Side-chain replacements in a minibinder against malonic semialdehyde reductase

The target is malonic semialdehyde reductase from Bacillota.

Target sequence: MFTELVMKTRSYRNFDNSVRLSARELTRWIDLCRFTPSSANRQPLKFAYAFRPEDCERILPHLGWAGYLTEKPPYPGKEPAAYILICNDTSISPNCPDTDVGICAQTIVLAAMEAGIGACMIGSINKGALSEIFSLPETIVPRLIIALGAPAEKVVLTDAVDGNIKYYRNEAKTHYVPKRPLSEILLPEIK

Starting binder sequence: GKWKLFVIDYKKNEPIIIEAVNDSENGDKPTSEQMDEVEKIIEQFEDGKITEEELKQKVRELFAQ

Computed backbone of the complex, before any changes:
Amino acid sequence: MFTELVMKTRSYRNFDNSVRLSARELTRWIDLCRFTPSSANRQPLKFAYAFRPEDCERILPHLGWAGYLTEKPPYPGKEPAAYILICNDTSISPNCPDTDVGICAQTIVLAAMEAGIGACMIGSINKGALSEIFSLPETIVPRLIIALGAPAEKVVLTDAVDGNIKYYRNEAKTHYVPKRPLSEILLPEIK
Amino acid sequence: GKWKLFVIDYKKNEPIIIEAVNDSENGDKPTSEQMDEVEKIIEQFEDGKITEEELKQKVRELFAQ
């Protein structure tokens, strides 16, 4: 059911690195982004992927993980098995449409989770390093990377208490994600 | 060591998990060259040229060497 898919589609930051993905799955998930809404139908996003262990090892150091945690994931041996890089083509749109990026990224992570693959969207990226690794033309600018793999951690939704929305872990390394209640995000009806 | 290949059978909309064992002296992860060969085998499966059992066997044989 779609509600259950949404609830289980958490940001996962530790993976079973022994489970490898293929280019076929990644490109089929990217293909879904041909059908999502785009501002003025411009469709300015470009996508790259990596799944070979050597390429994934080159990418990992250039990503910023989990700002609230003292021990930064992924833990040794729990690195992502693949990446999808979302870029803006500045020859189509001079400014990156972040709404398009969010729509495409969430579409990809939902499709991956439907198949049992976890993901994490990472906005803190070294764009220059990623441009070099992916051999990107000057007009193609990285915006967001999705890390993917078989989940190897427990992630639990909780209710935010007293407005505290910072994610945290217990000693068993269960990852807790506080969510604001509906009453805090729902604005009043039109008068 | 042991590793697994994740493939979706898009005709059945079901994942296929293939467990393989690499030679321990060569490390635990597939090389880029081995992953290139895996891509060719998956293409044969998607094209209907080999069955699911043949896909599994070919992947296992690739890493038994």
């Amino acid at each position: 059911m779609f509600t259950e898919l949404v609830m289980k589609t958490r940001s996962y930051r530790n993976f079973d690195n022994s489970v490898r993905l293929s280019a076929r799955e990644l490109t089929r998930w990217i293909d879904l982004c041909r059908f999502t809404p785009s501002s003025a139908n411009r469709q300015p996003l470009k996508f790259a992927y990596a799944f070979r262990p050597e390429d994934c090892e080159r990418i990992l150091p250039h990503l910023g993980w989990a700002g609230y945690l003292t021990e930064k994931p992924p833990y040794p041996g729990k690195e992502p098995a693949a990446y999808i890089l979302i870029c803006n083509d500045t020859s189509i749109s001079p400014n990156c449409p972040d709404t398009d990026v969010g729509i495409c990224a969430q579409t990809i992570v939902l499709a991956a989770m439907e198949a049992g693959i976890g993901a994490c969207m990472i906005g803190s990226i070294n764009k220059g390093a990623l441009s070099e690794i992916f051999s990107l033309p000057e007009t193609i600018v990285p915006r967001l990377i999705i890390a993917l793999g078989a989940p190897a951690e427990k992630v639990v939704l909780t209710d935010a208490v007293d407005g505290n929305i910072k994610y945290y872990r217990n000693e068993a390394k269960t990852h807790y994600v506080p969510k604001r209640p509906l009453s805090e995000i729902l604005l009043p009806e039109i008068k | 060591g042991k590793w697994k290949l994740f493939v979706i059978d898009y005709k059945k909309n079901e994942p296929i998990i293939i467990e393989a064992v690499n030679d321990s002296e060569n490390g635990d992860k597939p090389t880029s060259e081995q992953m290139d060969e895996v891509e060719k085998i998956i293409e044969q499966f998607e094209d209907g040229k080999i069955t699911e059992e043949e896909l599994k066997q070919k992947v296992r044989e690739l890493f038994a060497q």

Every structure and binding outcome described here comes from computational prediction, and none from measurement.

1. The binder mutant W3F/I17T/I42V is predicted to bind neither better nor worse than the starting design, which serves as the reference. In the first strand, F3 keeps the contact W3 makes with target S18 but no longer reaches R20. In the first helix, V42 lies against target R24 as I42 does, while position 17, in the second strand, has no lasting contact in either form. The smaller side chains appear tolerated, but are not carried forward.

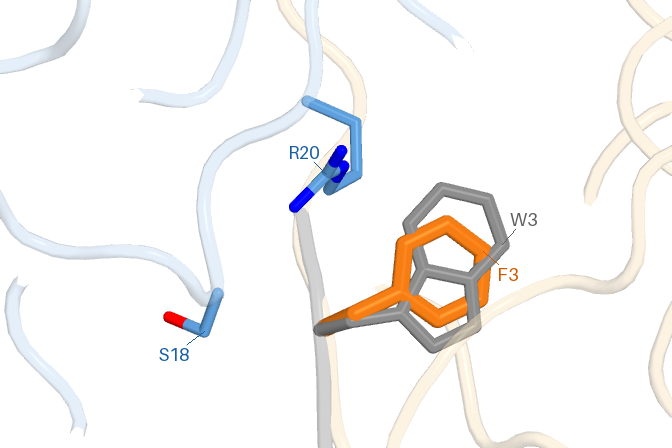
W3F beside target S18 and R20, with the old side chain in gray, the new one in orange and target residues in blue. These views use one predicted model apiece and draw its polar contacts as dashes; the text follows the consensus of the predictions, so the two can differ.

2. Introducing M35I, I42E and E46D into the first helix increases predicted affinity. I35 rests on target R52 as well as the F51 that methionine covers. E42 stays against target R24 and adds a hydrogen bond to S22, despite lying near the like-charged E25. The shorter D46 keeps a salt bridge to target R24, loses one to R28 and avoids E25. Elsewhere, binder I8 and Y10 gain contacts with target R24, while binder E39 loosens from target S22 and A23. No single replacement can be credited, and all three enter the reference.

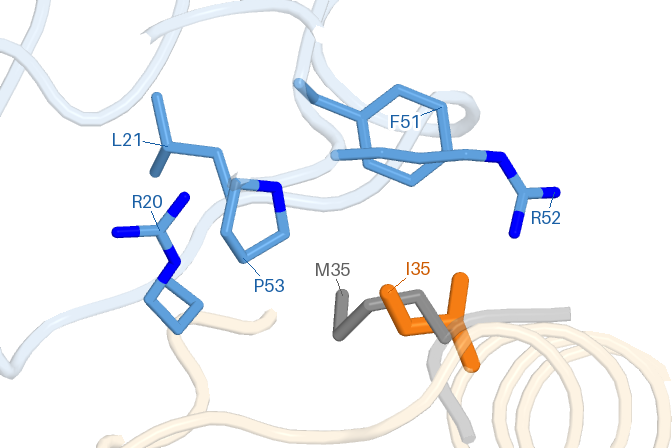
M35I with target R20, L21, F51, R52 and P53.

3. It would seem that L5W leaves modelled affinity higher. Leucine at this first-strand position only grazes target R20 and S22, whereas tryptophan lies across R20, L21 and S22. The broad indole ring probably buries more of the target strand, outweighing the loss of a salt bridge between binder K4 and target D16. W5 is retained.

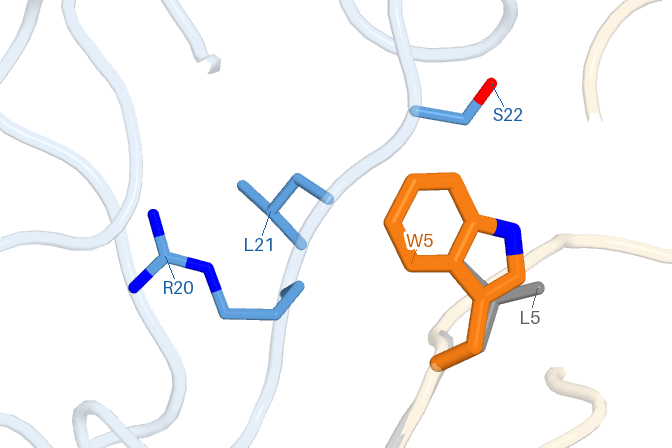
L5W with target R20, L21 and S22.

4. The computed effect of V7M with K29H on binding is positive. In the first strand, V7 scarcely reaches target R24 and E25, but the longer methionine settles against R24. In the loop, H29 keeps the contact with target P53, hydrogen-bonds to N17 and rests on R20, where lysine brings two positive charges together. Better packing or reduced repulsion could account for the gain, and this mutant becomes the reference.

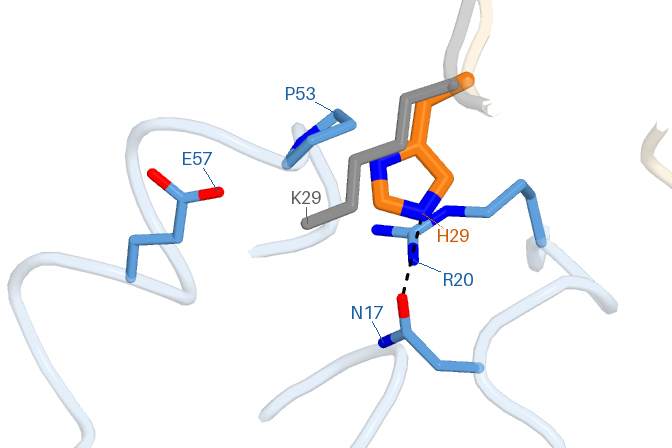
K29H with target N17, R20, P53 and E57.

5. As far as predicted binding goes, F6Y with E39F is strongly detrimental. Like F6, the first-strand Y6 pairs with the backbone of target R20 and touches L21 and I117. It adds target V19 and exchanges packing on A115 for a hydrogen bond to that residue's backbone. In the helix, F39 lies on target A23 and F51, which glutamate only brushes. These contacts do not explain the loss, although burying a hydroxyl in a nonpolar site may be costly. The reference stands.

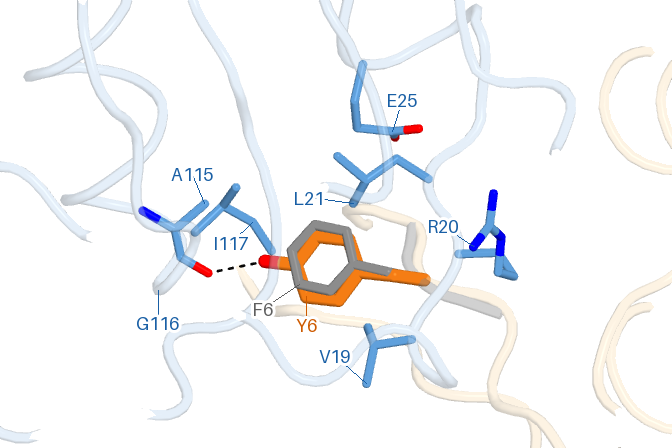
F6Y with target V19, R20, L21, E25, A115, G116 and I117.

6. The V21E/H29K/E52K mutant looks, in the predictions, like a better binder than the reference. Restoring K29 gives up histidine's contacts with target N17 and R20 for a salt bridge to E57, with P53 still touched and the charge of R20 again nearby. Binder positions 21, in the second strand, and 52, in the second helix, make no persistent contact before or after. Since opposite replacements at position 29 each accompany a gain, neither residue is clearly superior. All three replacements are carried forward.

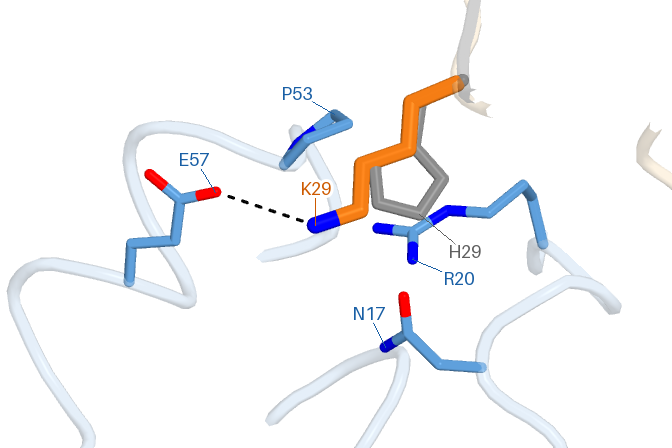
H29K with target N17, R20, P53 and E57.

7. Introducing K2R and E54Q into the binder leaves its expected affinity about the same. Near the start of the first strand, arginine skims target S18 just as lysine does, and position 54 in the second helix engages the target with neither side chain. The interface is thus little altered, and the reference is kept.

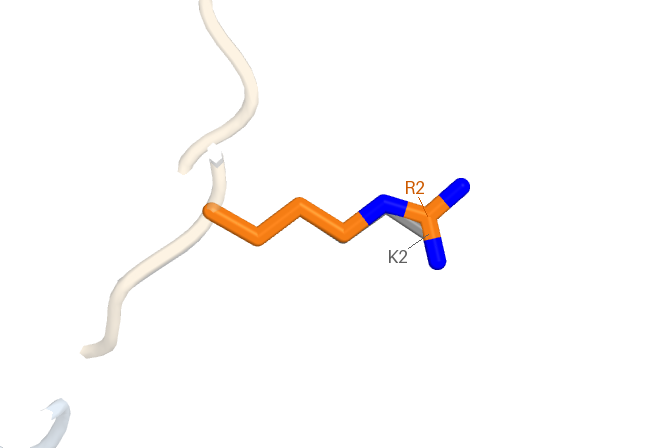
K2R, with no target residue near enough to be drawn.

8. It would seem that M7W, I8H and I35T together leave predicted affinity far lower. The mutant cannot be placed reliably on the target, so its contacts are unknown. In the reference, binder M7 meets target R24, I8 covers target E25, W29 and A115, and I35 covers target F51 and R52. Making both isoleucines more polar plausibly weakens the packing of strand and helix at once, though the bulk of W7 may also matter. None is kept.

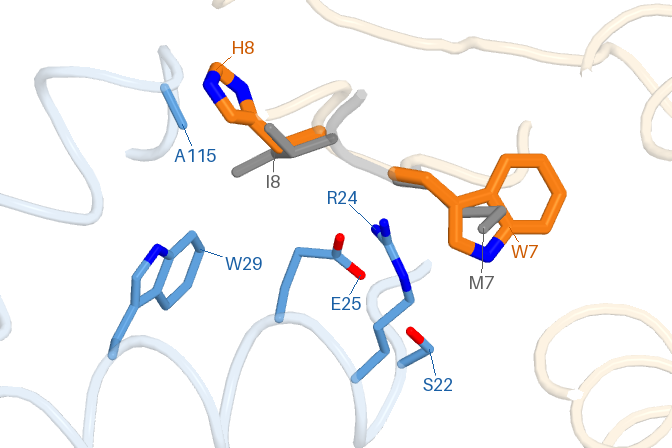
I8H and M7W with target S22, R24, E25, W29 and A115.

9. The modelled effect of E54Q alone on binding is neutral. Neither glutamate nor glutamine at this second-helix position holds a contact with the target, which suggests that its charge matters little and agrees with mutant 7. The reference is unchanged.

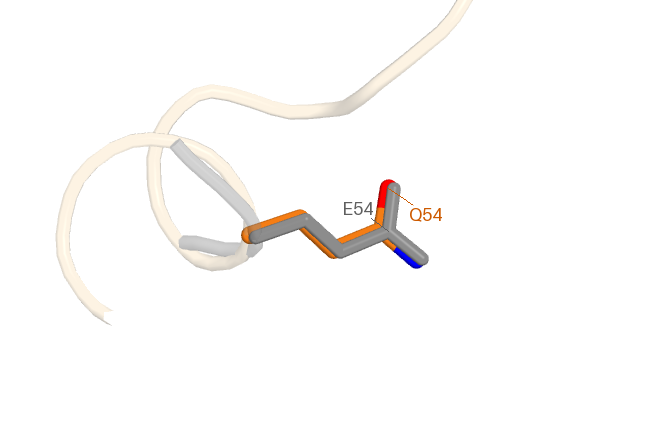
E54Q, with no target residue near enough to be drawn.

10. For predicted binding, K29H with D46P is severely detrimental. H29 again trades the salt bridge with target E57 for contacts with N17 and R20. P46 loses aspartate's salt bridge to target R24, and binder M7 and E42 also cease to rest on that arginine. Because H29 accompanies a gain in mutant 4, proline is the likelier cause: it has no charge and no amide hydrogen to support the first helix. The mutant is set aside.

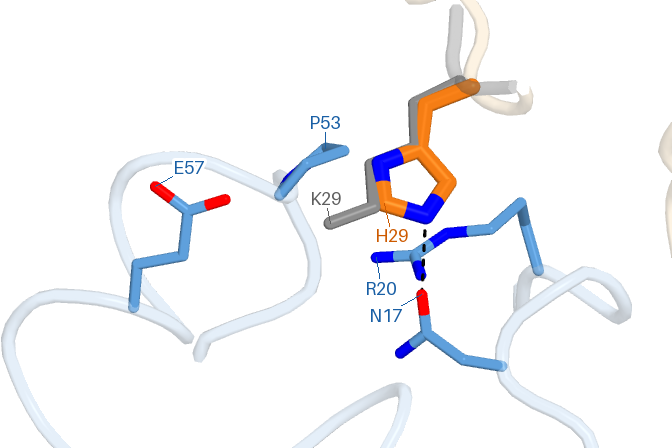
K29H with target N17, R20, P53 and E57.

11. The K4I/W5D/E39F mutant is predicted to be a much worse binder than the reference, and no dependable complex emerges. In the reference, K4 pairs with the backbone of target S18 and R20 and touches V19, W5 covers target R20 and S22, and E39 makes only glancing contact. Aspartate removes the ring that is favorable in mutant 3, but E39F also features in the large loss of mutant 5, so the cause remains open. The reference stays.

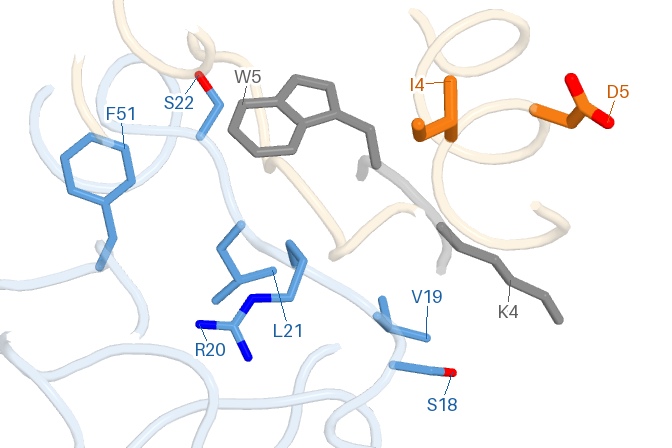
W5D and K4I, laid onto the earlier design's pose, with target S18, V19, R20, L21, S22 and F51.

12. Introducing E39K, E42R and D46G into the first helix sharply decreases computed affinity. K39 puts a positive charge near target R52. R42 does the same at target R24 and loses the hydrogen bond to S22, while G46 gives up the salt bridge to R24. Binder W5, M7 and I8 also lose contacts. New salt bridges, from R42 to target E25 and from binder E43 to target R24, evidently do not compensate. Repulsion and a helix loosened by glycine are both plausible causes, and the replacements are dropped.

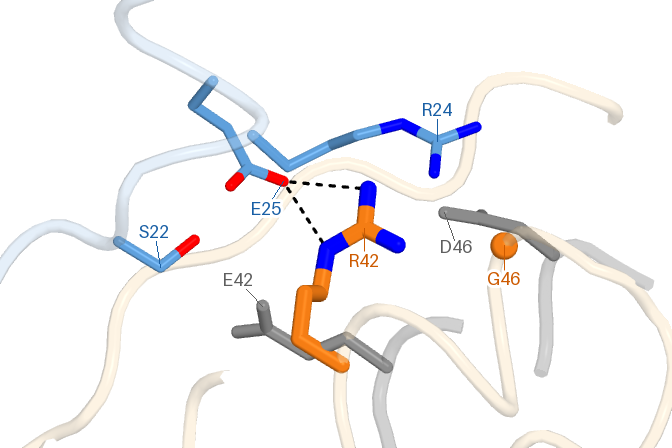
E42R and D46G with target S22, R24 and E25.

13. It would seem that F6I, P30Q and I35T leave expected affinity much lower, with no trustworthy bound arrangement. In the reference, the F6 ring sits on target L21, A115 and I117, the loop residue P30 on target R20, and I35 on target F51 and R52. Smaller or more polar side chains probably fit these surfaces less well, although their separate effects are unresolved. The reference is retained.

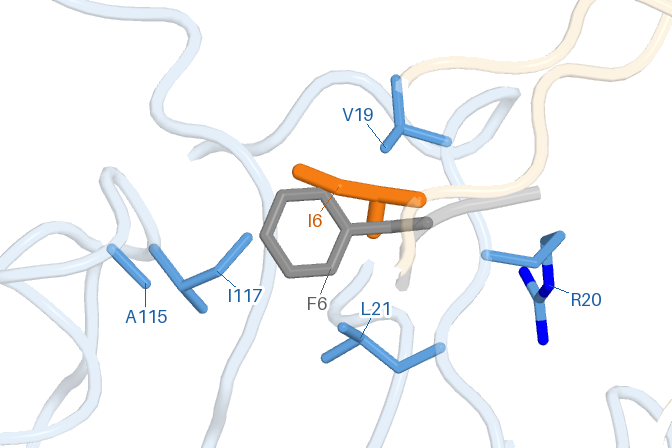
F6I with target V19, R20, L21, A115 and I117.

14. The predicted effect of M7D, I8N and I35D on binding is strongly negative, and the mutant's position on the target is uncertain. Aspartates might seem suited to target R24 and R52, but binder M7 and I35 meet those arginines through packing, which a short carboxylate reproduces poorly. N8 likewise offers less nonpolar surface to target W29 and A115. Lost hydrophobic contact is a reasonable inference, and none of the three is adopted.

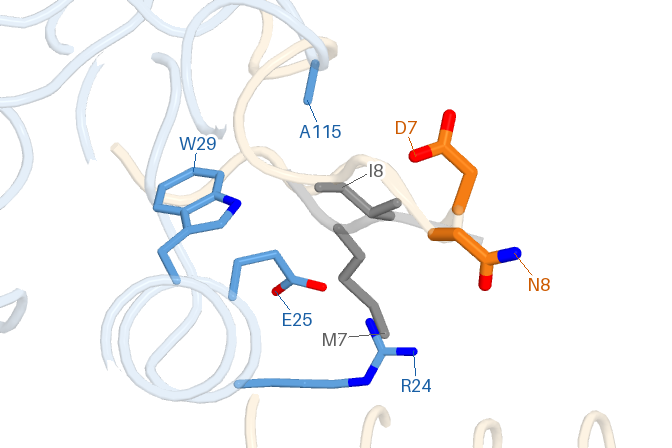
I8N and M7D, laid onto the earlier design's pose, with target R24, E25, W29 and A115.

15. As far as modelled binding goes, W3Q/M7R/S32W is highly detrimental, and no reliable complex is obtained. Q3 removes a ring that lies on target S18 and R20, and R7 places a positive charge where methionine meets target R24. In the first helix, binder S32 hydrogen-bonds to target E54 and makes a backbone hydrogen bond with R52, an arrangement that tryptophan may be too large to keep. Any of these could contribute, and the reference remains.

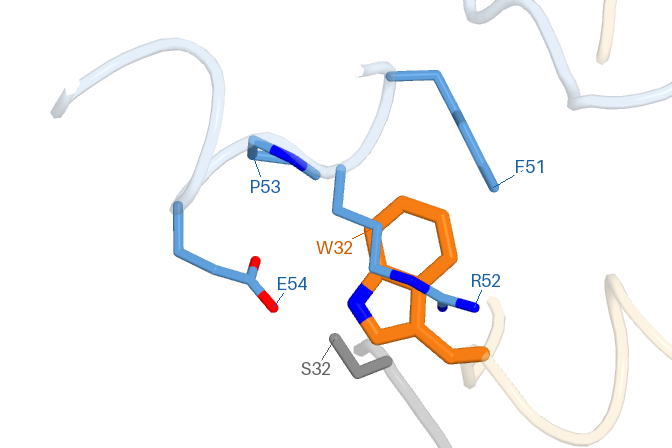
S32W with target F51, R52, P53 and E54.

The best design overall is mutant 6, which has a confidently modelled interface and is predicted to bind far better than the start. It carries L5W, V7M, V21E, M35I, I42E, E46D and E52K.

Final binder sequence: GKWKWFMIDYKKNEPIIIEAENDSENGDKPTSEQIDEVEKIEEQFDDGKITKEELKQKVRELFAQ

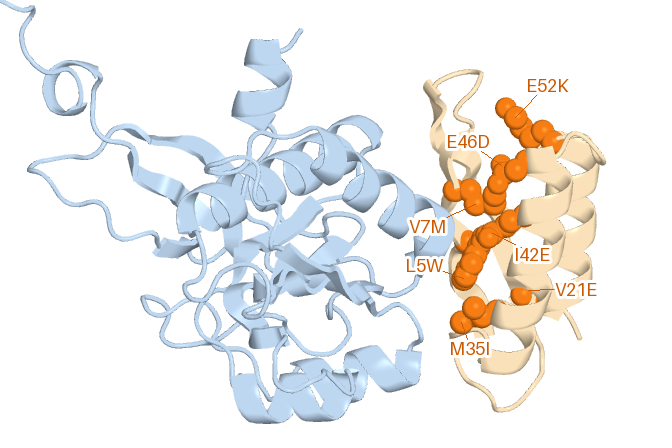
The final complex, with the target in pale blue, the binder in pale orange and the side chains that differ from the start as orange spheres.

Against this target, the predictions favor a first strand that pairs with the backbone of target S18 and R20 through binder positions 4 and 6 and presents large nonpolar side chains. W5, over target R20 and S22, is the only replacement whose benefit is shown in isolation. The grouped replacements support F6 on target L21, A115 and I117, M7 on target R24, and I8 on target W29 and A115.

In the first helix, the favored design has a small hydrogen-bonding residue at 32 facing target E54, a hydrophobic one at 35 on target F51, and acids at 36 for target R52 and at 42 and 46 around target S22 and R24. Binder position 29 appears to accept lysine or histidine, and positions 2 and 54 tolerate conservative changes. The predictions disfavor combinations that make the nonpolar anchors polar, bring positive charge toward target R24 and R52, put bulky aromatics at binder positions 32 or 39, or place proline or glycine at 46.